# Molecular Recognition of a DUF5082 Domain-Containing Protein by a Minibinder

The target is a DUF5082 domain-containing protein, shown here as a sequence that may be one domain of it.

Target sequence: MSLSEMLHHLHMGIENKRAEFDEMISRLKTAKSNIRTEQDLAQSDIKEIKKPALDSSWKGERGTDFHRHRKDAYSVMHDVVNNEYEKYITEIDQKILHFELKKMELAVASNFAGRAQDVMEKGEDFAKDVKHLIERGWKAL

Starting binder sequence: MTAERIREFRRRLREFIRENRELAERFEAARDSDGGPVDELYEEAYPLYSLVPPIAAVFAEVRRALEE

Structures and binding effects alike were computed with a model, not measured, so whether any of these designs really binds is unknown.

## Helix 1: Phe9, Phe16 and their neighbors

The first variant combined F9V and R14K, both in the binder's helix 1. Phe9 had packed against the target's Met77, Val80, Val81 and Tyr85, while Arg14 had lain against the target's Asp45. This variant was predicted to bind the target far less tightly than the parent sequence, which was kept. The model did not place either new side chain reliably. Valine offers much less apolar surface than phenylalanine, which may have weakened the packing; lysine at least preserved the positive charge.

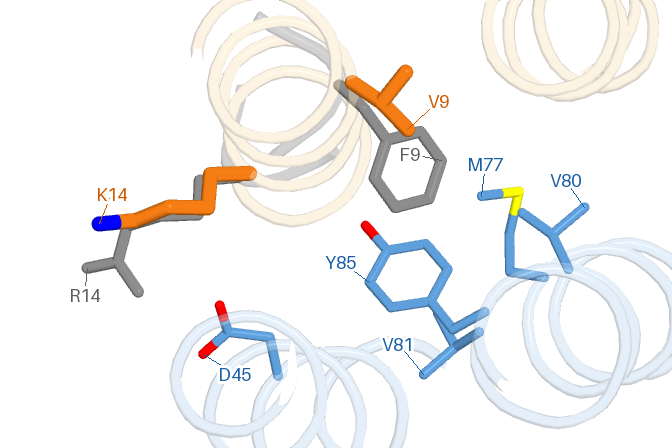
Close-up of F9V and R14K near the target's Asp45, Met77, Val80, Val81 and Tyr85, with the old side chains gray, the new ones orange and the target's residues blue. In every panel, a dashed line is a polar contact in that particular model; the text follows the consensus of the predictions, so the two can differ.

The next variant carried F16N and E28M, also in helix 1. Phe16 had packed on the target's Ile49 and Ala73, and Glu28 had rested against the target's Leu54. The pair was best thought of as a severe downgrade to predicted binding, and the parent sequence stood. No dependable contacts could be read for Asn16 or Met28. A polar asparagine probably suited the apolar surroundings of Ile49 and Ala73 poorly, though the two substitutions were not separated.

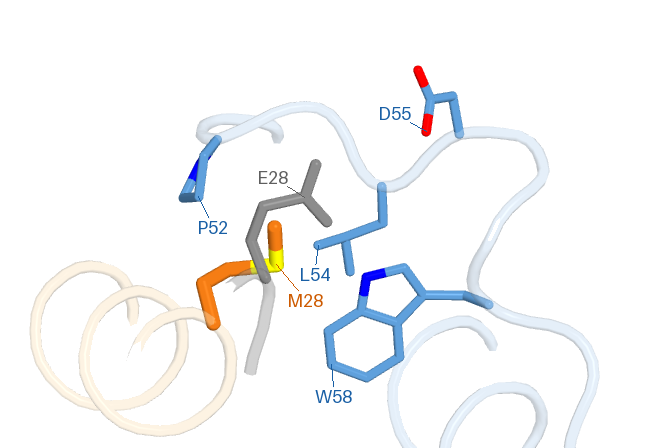
Close-up of E28M beside the target's Pro52, Leu54, Asp55 and Trp58.

F9L was then paired with I55L, which lies in the binder's helix 2. Phe9 still covered the target's Met77, Val80, Val81 and Tyr85, and Ile55 also touched Met77. From what the model said, F9L with I55L likely diminished binding by a wide margin, so neither was carried forward. The predicted pose was too uncertain to assign new contacts. Leucine is apolar but lacks an aromatic ring, a possible handicap at position 9; the change from isoleucine to leucine was subtler.

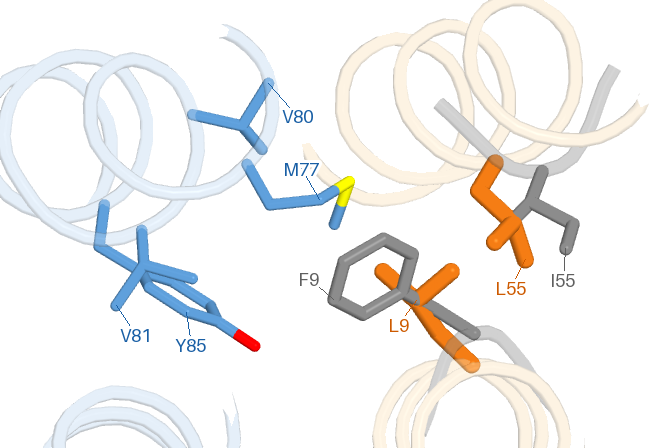
Close-up of F9L and I55L around the target's Met77, Val80, Val81 and Tyr85.

## The end of helix 2 and the target's loop

R63V and L66F came together near the end of helix 2. Arg63 had formed salt bridges with the target's Glu84 and Glu91 while sitting close to the like-charged Lys87; Leu66 had packed on the target's Tyr88. Introduced into the binder, the two gave a predicted affinity that was improved, and both were carried forward. Val63 only grazed Glu84 and Tyr88, but Phe66 reached Tyr88, Glu91, Ile92 and Lys95. The larger aromatic surface may have outweighed the lost salt bridges.

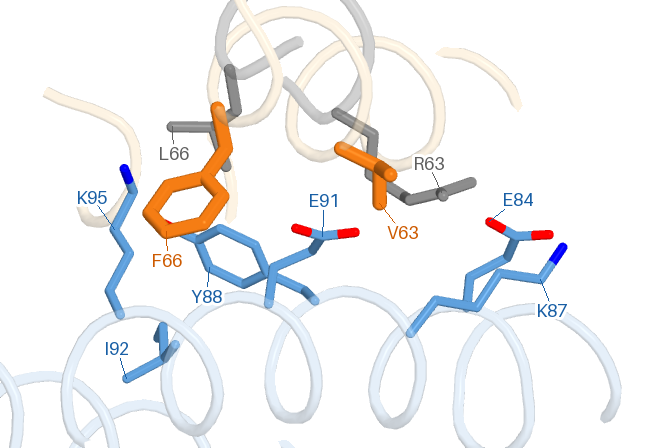
Close-up of R63V and L66F near the target's Glu84, Lys87, Tyr88, Glu91, Ile92 and Lys95.

The following variant joined L13V to R14P in helix 1. Leu13 had packed on the target's Ile46 and Met77, and Arg14 had made slight contact with the target's Asp45. Against the parent sequence, L13V with R14P likely lost on binding, and heavily, so the parent was retained. Neither new residue had a trustworthy position. Proline tends to disrupt a helix and also removed the positive charge facing Asp45, so it is a plausible culprit, but the shortened side chain at position 13 may have contributed.

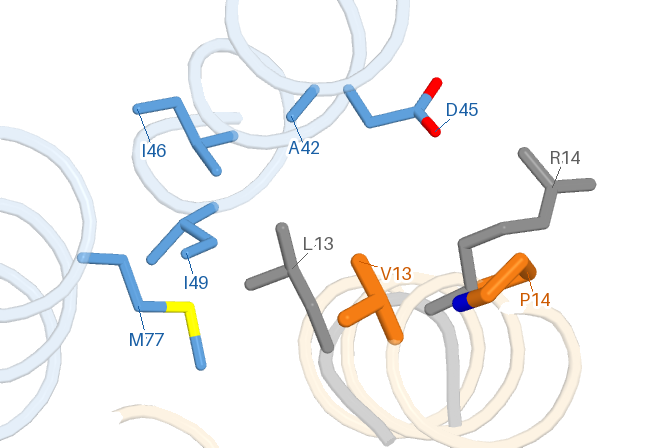
Close-up of L13V and R14P near the target's Ala42, Asp45, Ile46, Ile49 and Met77.

E28N and Y42F were tried next, one on each helix. Glu28 had packed on the target's Leu54, and Tyr42 on the target's Arg62 and Asp65. This variant was predicted to bind the target more tightly than the parent sequence, and both substitutions were kept. The side chain of Asn28 hydrogen-bonded to the backbone of Ala53 and Asp55, while Phe42 packed on Trp58 and Arg62. Removing glutamate's negative charge beside Asp55 may have helped, although Phe42 also gained an aromatic neighbor.

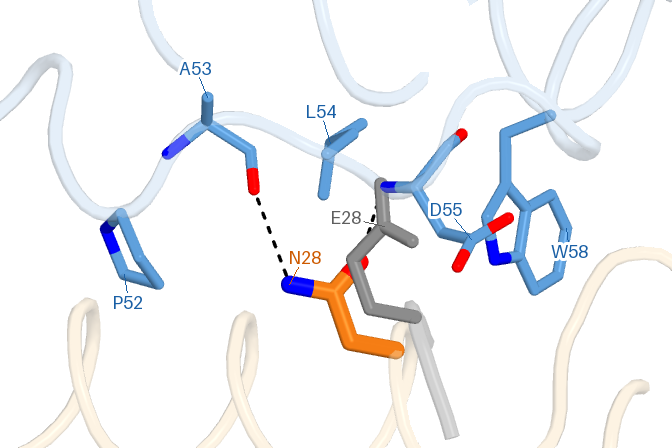
Close-up of E28N beside the target's Pro52, Ala53, Leu54, Asp55 and Trp58.

A24V and F27L then altered the same stretch of helix 1. Ala24 had touched the target's Pro52 and Phe66. Phe27 had packed on the target's Trp58 and Phe66, and its backbone hydrogen-bonded to Trp58. The pair was best thought of as an upgrade to predicted binding, and both entered the parent sequence. Val24 added Leu54 to its contacts; Leu27 also met Leu54, retained Phe66 and the backbone hydrogen bond, but gave up packing on Trp58. Valine's larger apolar side chain may have filled this area better than alanine.

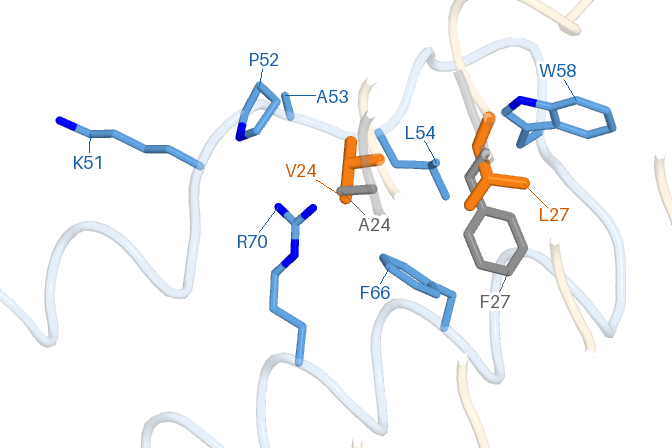
Close-up of A24V and F27L among the target's Lys51, Pro52, Ala53, Leu54, Trp58, Phe66 and Arg70.

## Across both helices

F16Y was combined with F66D. Phe16 packed on the target's Ile49 and Ala73, while Phe66, now part of the parent sequence, covered the target's Tyr88, Glu91, Ile92 and Lys95. From what the model said, F16Y with F66D likely diminished binding, and the parent was left unchanged. Tyr16 held the same two contacts. Asp66 hydrogen-bonded to Tyr88 but lost the other three neighbors. Its small, negatively charged side chain seems a poor substitute for an aromatic ring near Glu91, though the effect of F16Y was not isolated.

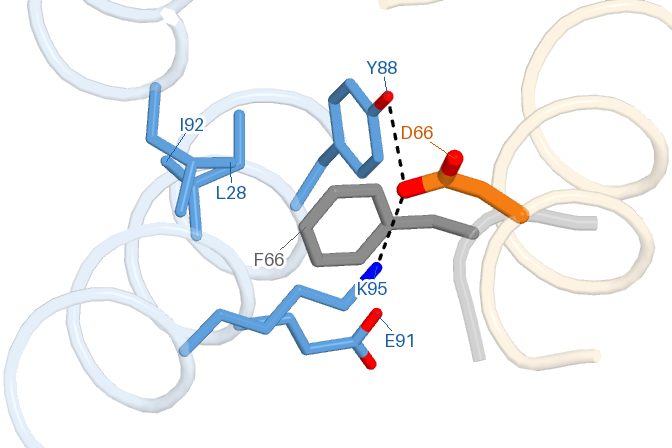
Close-up of F66D near the target's Leu28, Tyr88, Glu91, Ile92 and Lys95.

N20R in helix 1 was paired with V52W in helix 2. Asn20's side chain had hydrogen-bonded to the backbone of the target's Ile49, and Val52 had packed on the target's Ala73 and Val76. Introduced into the binder, these substitutions gave a predicted affinity that was badly compromised, and they were dropped. The model offered no clear placement for either. Both side chains were considerably larger than those they replaced, so crowding is a reasonable suspicion.

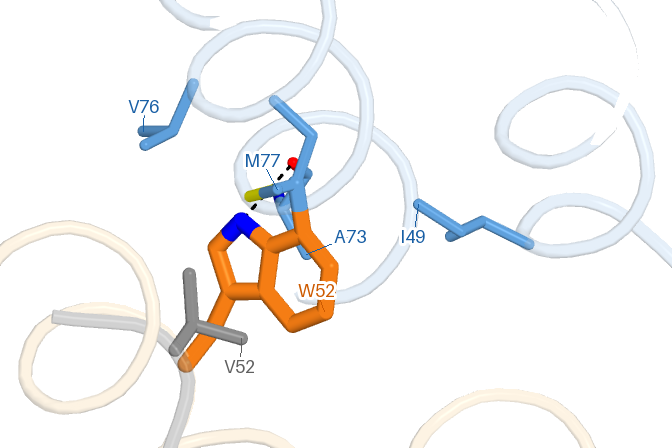
Close-up of V52W near the target's Ile49, Ala73, Val76 and Met77.

F9N and Y49L removed an aromatic residue from each helix. Phe9 had contacted the target's Met77, Val80, Val81 and Tyr85; Tyr49 had packed on the target's Phe66, His69, Arg70 and Ala73. Against the parent sequence, F9N with Y49L likely lost on binding by a large margin, so the parent remained in place. New contacts could not be assigned with confidence. The polar asparagine was probably ill suited to Phe9's largely apolar surroundings, while the loss of Tyr49's ring may also have mattered.

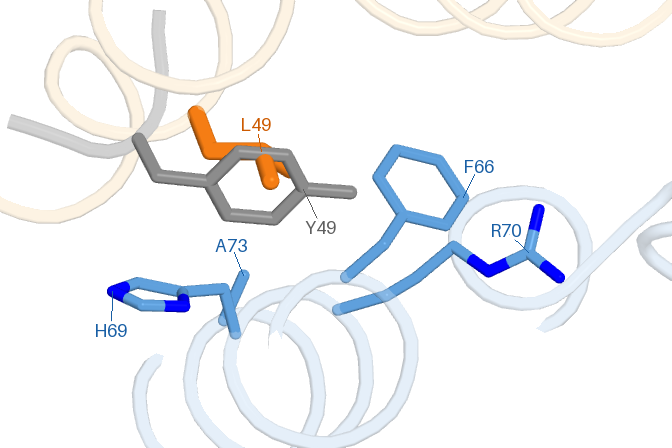
Close-up of Y49L beside the target's Phe66, His69, Arg70 and Ala73.

Tryptophan was next introduced twice, as I17W in helix 1 and V62W in helix 2. Ile17 had packed on the target's Asp45, Glu48 and Ile49, and Val62 on the target's Tyr88. This variant was predicted to bind the target much less tightly than the parent sequence, which was again retained. The computed arrangement around both tryptophans was unreliable. Their bulk may have been hard to accommodate, but the result cannot say at which position.

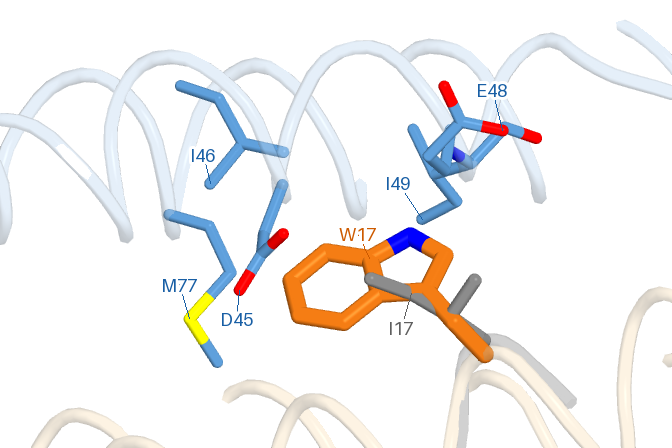
Close-up of I17W near the target's Asp45, Ile46, Glu48, Ile49 and Met77.

R14A was combined with I55V. Arg14 had packed on the target's Asp45, and Ile55 on the target's Met77. The pair was best thought of as a marked downgrade to predicted binding, and neither substitution was adopted. Ala14 had no lasting contact with the target, whereas Val55 still touched Met77. Loss of the positive charge near Asp45 is the likelier explanation, although the slightly smaller side chain at position 55 cannot be excluded.

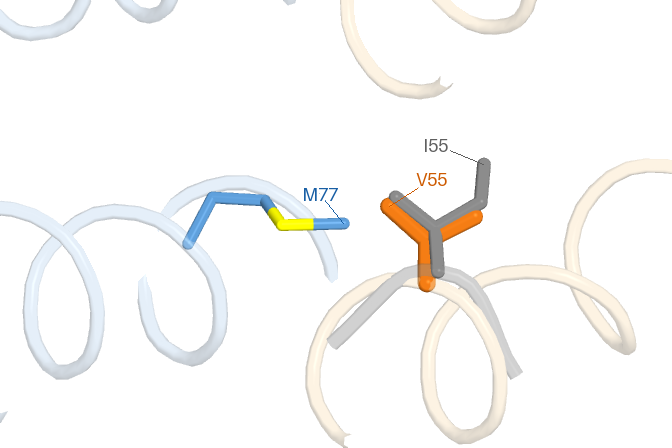
Close-up of I55V beside the target's Met77.

## The outer faces of the helices

R7A and E25Y were both placed in helix 1. Arg7 had made only a glancing contact with the target's Glu38, and Glu25 an equally slight one with the target's Pro52. From what the model said, R7A with E25Y likely enhanced binding, and both were carried forward. Ala7 packed on Glu38 and Tyr25 on Pro52; Arg10 also gained packing on Asp45, while Thr2 and Ile6 lost contact with Tyr88. Tyrosine's aromatic surface may have suited the proline better than a charged glutamate did.

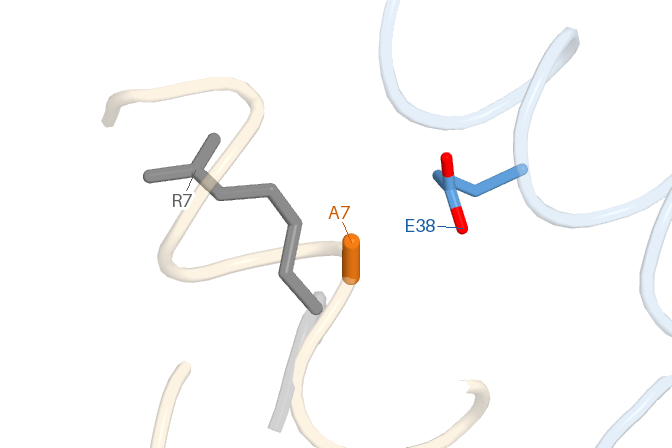
Close-up of R7A near the target's Glu38.

A60Y and V63A altered helix 2. Ala60 had no steady contact with the target, while Val63 packed on the target's Tyr88. Introduced into the binder, they gave a predicted affinity that was compromised, and the parent sequence stayed as it was. Tyr60 did reach the target's Val80 and Glu84, but Ala63 barely met Tyr88. Elsewhere, Phe9 lost Tyr85 and Arg10 lost its packing on Asp45. Alanine's smaller apolar surface may explain part of the decline; the added tyrosine contacts evidently did not compensate.

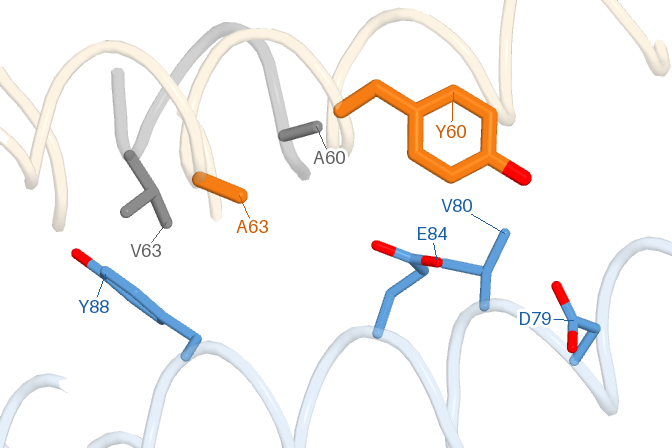
Close-up of A60Y and V63A near the target's Asp79, Val80, Glu84 and Tyr88.

## The surface around Ala73 and Met77

Y49F and V52I made two conservative changes in helix 2. Tyr49 packed on the target's Phe66, His69, Arg70 and Ala73, and Val52 on the target's Ala73 and Val76. Against the parent sequence, Y49F with V52I likely lost on binding, and by a wide margin; neither was kept. Yet Phe49 preserved all four contacts, and Ile52 added Met77. Arg10 lost its packing on Asp45, but the contacts do not account convincingly for so large a drop. Removal of tyrosine's polar hydroxyl is only one possibility.

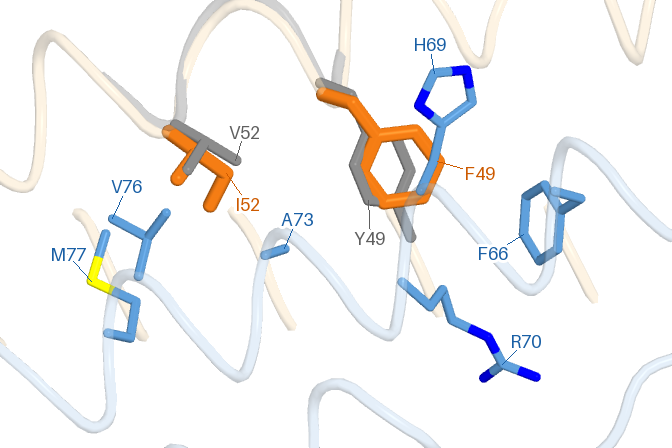
Close-up of Y49F and V52I among the target's Phe66, His69, Arg70, Ala73, Val76 and Met77.

V52A was then paired with A56N. Val52 had packed on the target's Ala73 and Val76, and Ala56 had lightly touched the target's Val76, Met77 and Val80. This variant was predicted to bind the target far less tightly than the parent sequence, which was retained. Ala52 kept both contacts, and Asn56 hydrogen-bonded to Val76's backbone while packing on all three neighbors. However, Arg10 and Arg14 lost their packing on Asp45. A polar asparagine in apolar surroundings may have carried a cost that its new hydrogen bond did not repay.

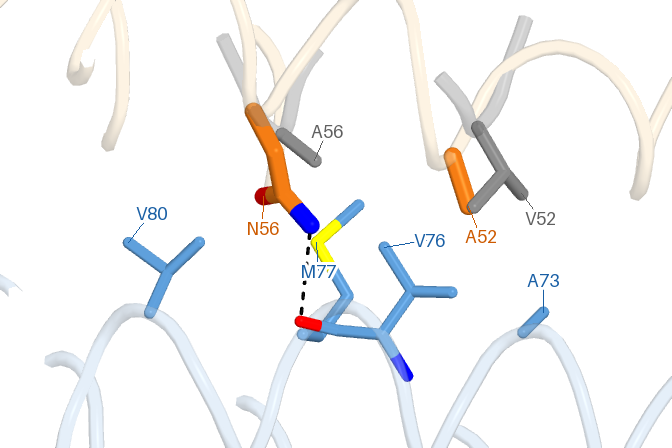
Close-up of V52A and A56N near the target's Ala73, Val76, Met77 and Val80.

## Arg10, Phe9 and their partners in helix 2

R10A was combined with F42Y. Arg10 had formed salt bridges with the target's Glu38 and Asp45 and packed on Leu41 and Ala42; Phe42 had packed on the target's Trp58 and Arg62. The pair was best thought of as a steep downgrade to predicted binding, and neither was adopted. Ala10 barely touched Glu38, and Tyr42 kept Arg62 but not Trp58. Losing arginine's positive charge between two acidic residues is a likely reason, though the restored tyrosine may have added to it.

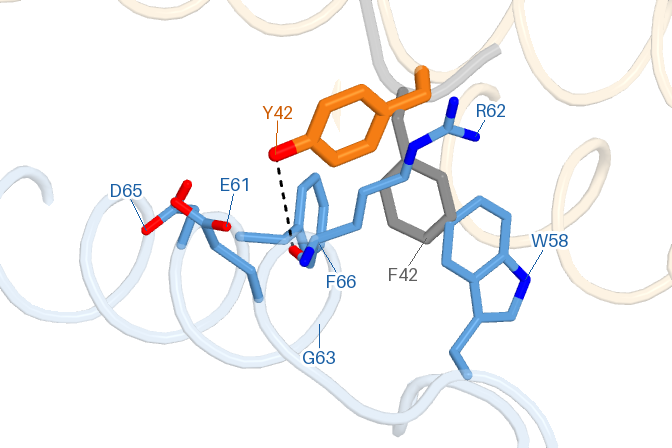
Close-up of F42Y near the target's Trp58, Glu61, Arg62, Gly63, Asp65 and Phe66.

F9L returned, this time with Y46L in helix 2. Phe9 had packed on the target's Met77, Val80, Val81 and Tyr85, and Tyr46 on the target's His69. From what the model said, F9L with Y46L likely diminished binding severely, so the parent sequence was unchanged. Leu9 found no steady partner on the target, whereas Leu46 still packed on His69. Losing the aromatic ring at position 9 may have been costly, and Arg10 also lost packing on Ala42 and Asp45.

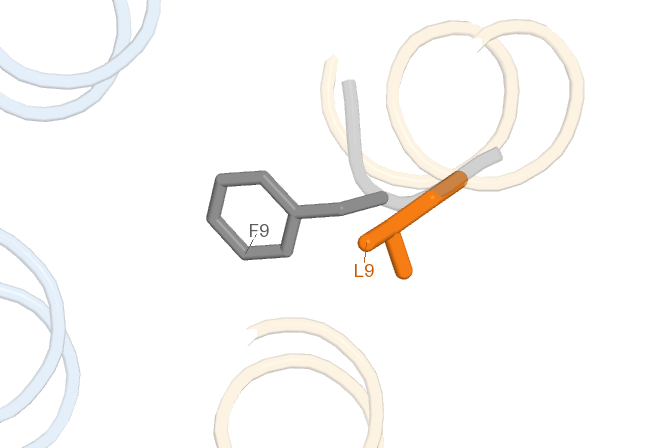
Close-up of F9L, with the old binder laid onto the new pose and no target residue close enough to be drawn.

The best design overall was therefore the parent sequence containing R7A, A24V, E25Y, F27L, E28N, Y42F, R63V and L66F. It was predicted to bind far better than the starting sequence.

Final binder sequence: MTAERIAEFRRRLREFIRENRELVYRLNAARDSDGGPVDELFEEAYPLYSLVPPIAAVFAEVVRAFEE

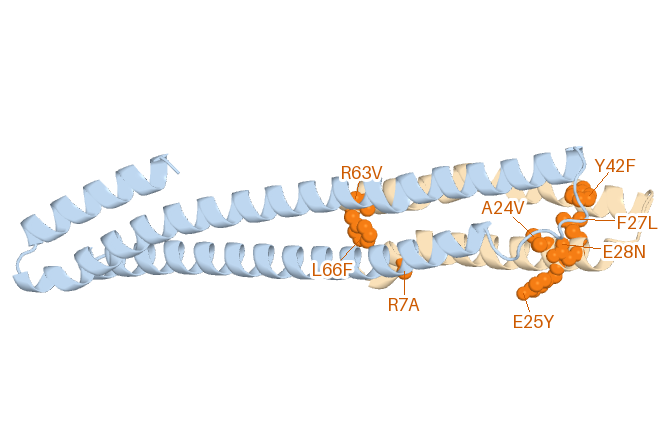
The whole final complex, with the target pale blue, the binder pale orange and the side chains that differ from the start shown as orange spheres.

## What this target wants from a binder

The predictions favor an aromatic Phe9 against the target's Met77, Val80, Val81 and Tyr85: valine, leucine and asparagine all accompanied large losses, albeit always with a second substitution. They also favor positive charge at Arg10, facing Glu38 and Asp45, and arginine at position 14 near Asp45.

Around the target's loop, the favored set was Val24, Tyr25, Leu27 and Asn28, combining apolar or aromatic packing with hydrogen bonds to the backbone of Ala53 and Asp55. Phe42 suited Trp58 and Arg62. In helix 2, Tyr49 and Val52 are best left alone, even though the contacts do not fully explain why.

Near Tyr88, Val63 and Phe66 belonged to an improved pair, but Phe66 showed no clear contact in the final model, so its contribution remains uncertain. The predictions advise against proline at position 14, polar side chains at positions 9 and 16, and tryptophan at positions 17, 52 and 62. Because substitutions were tested in pairs, these are cautions about combinations, not proven effects of single residues.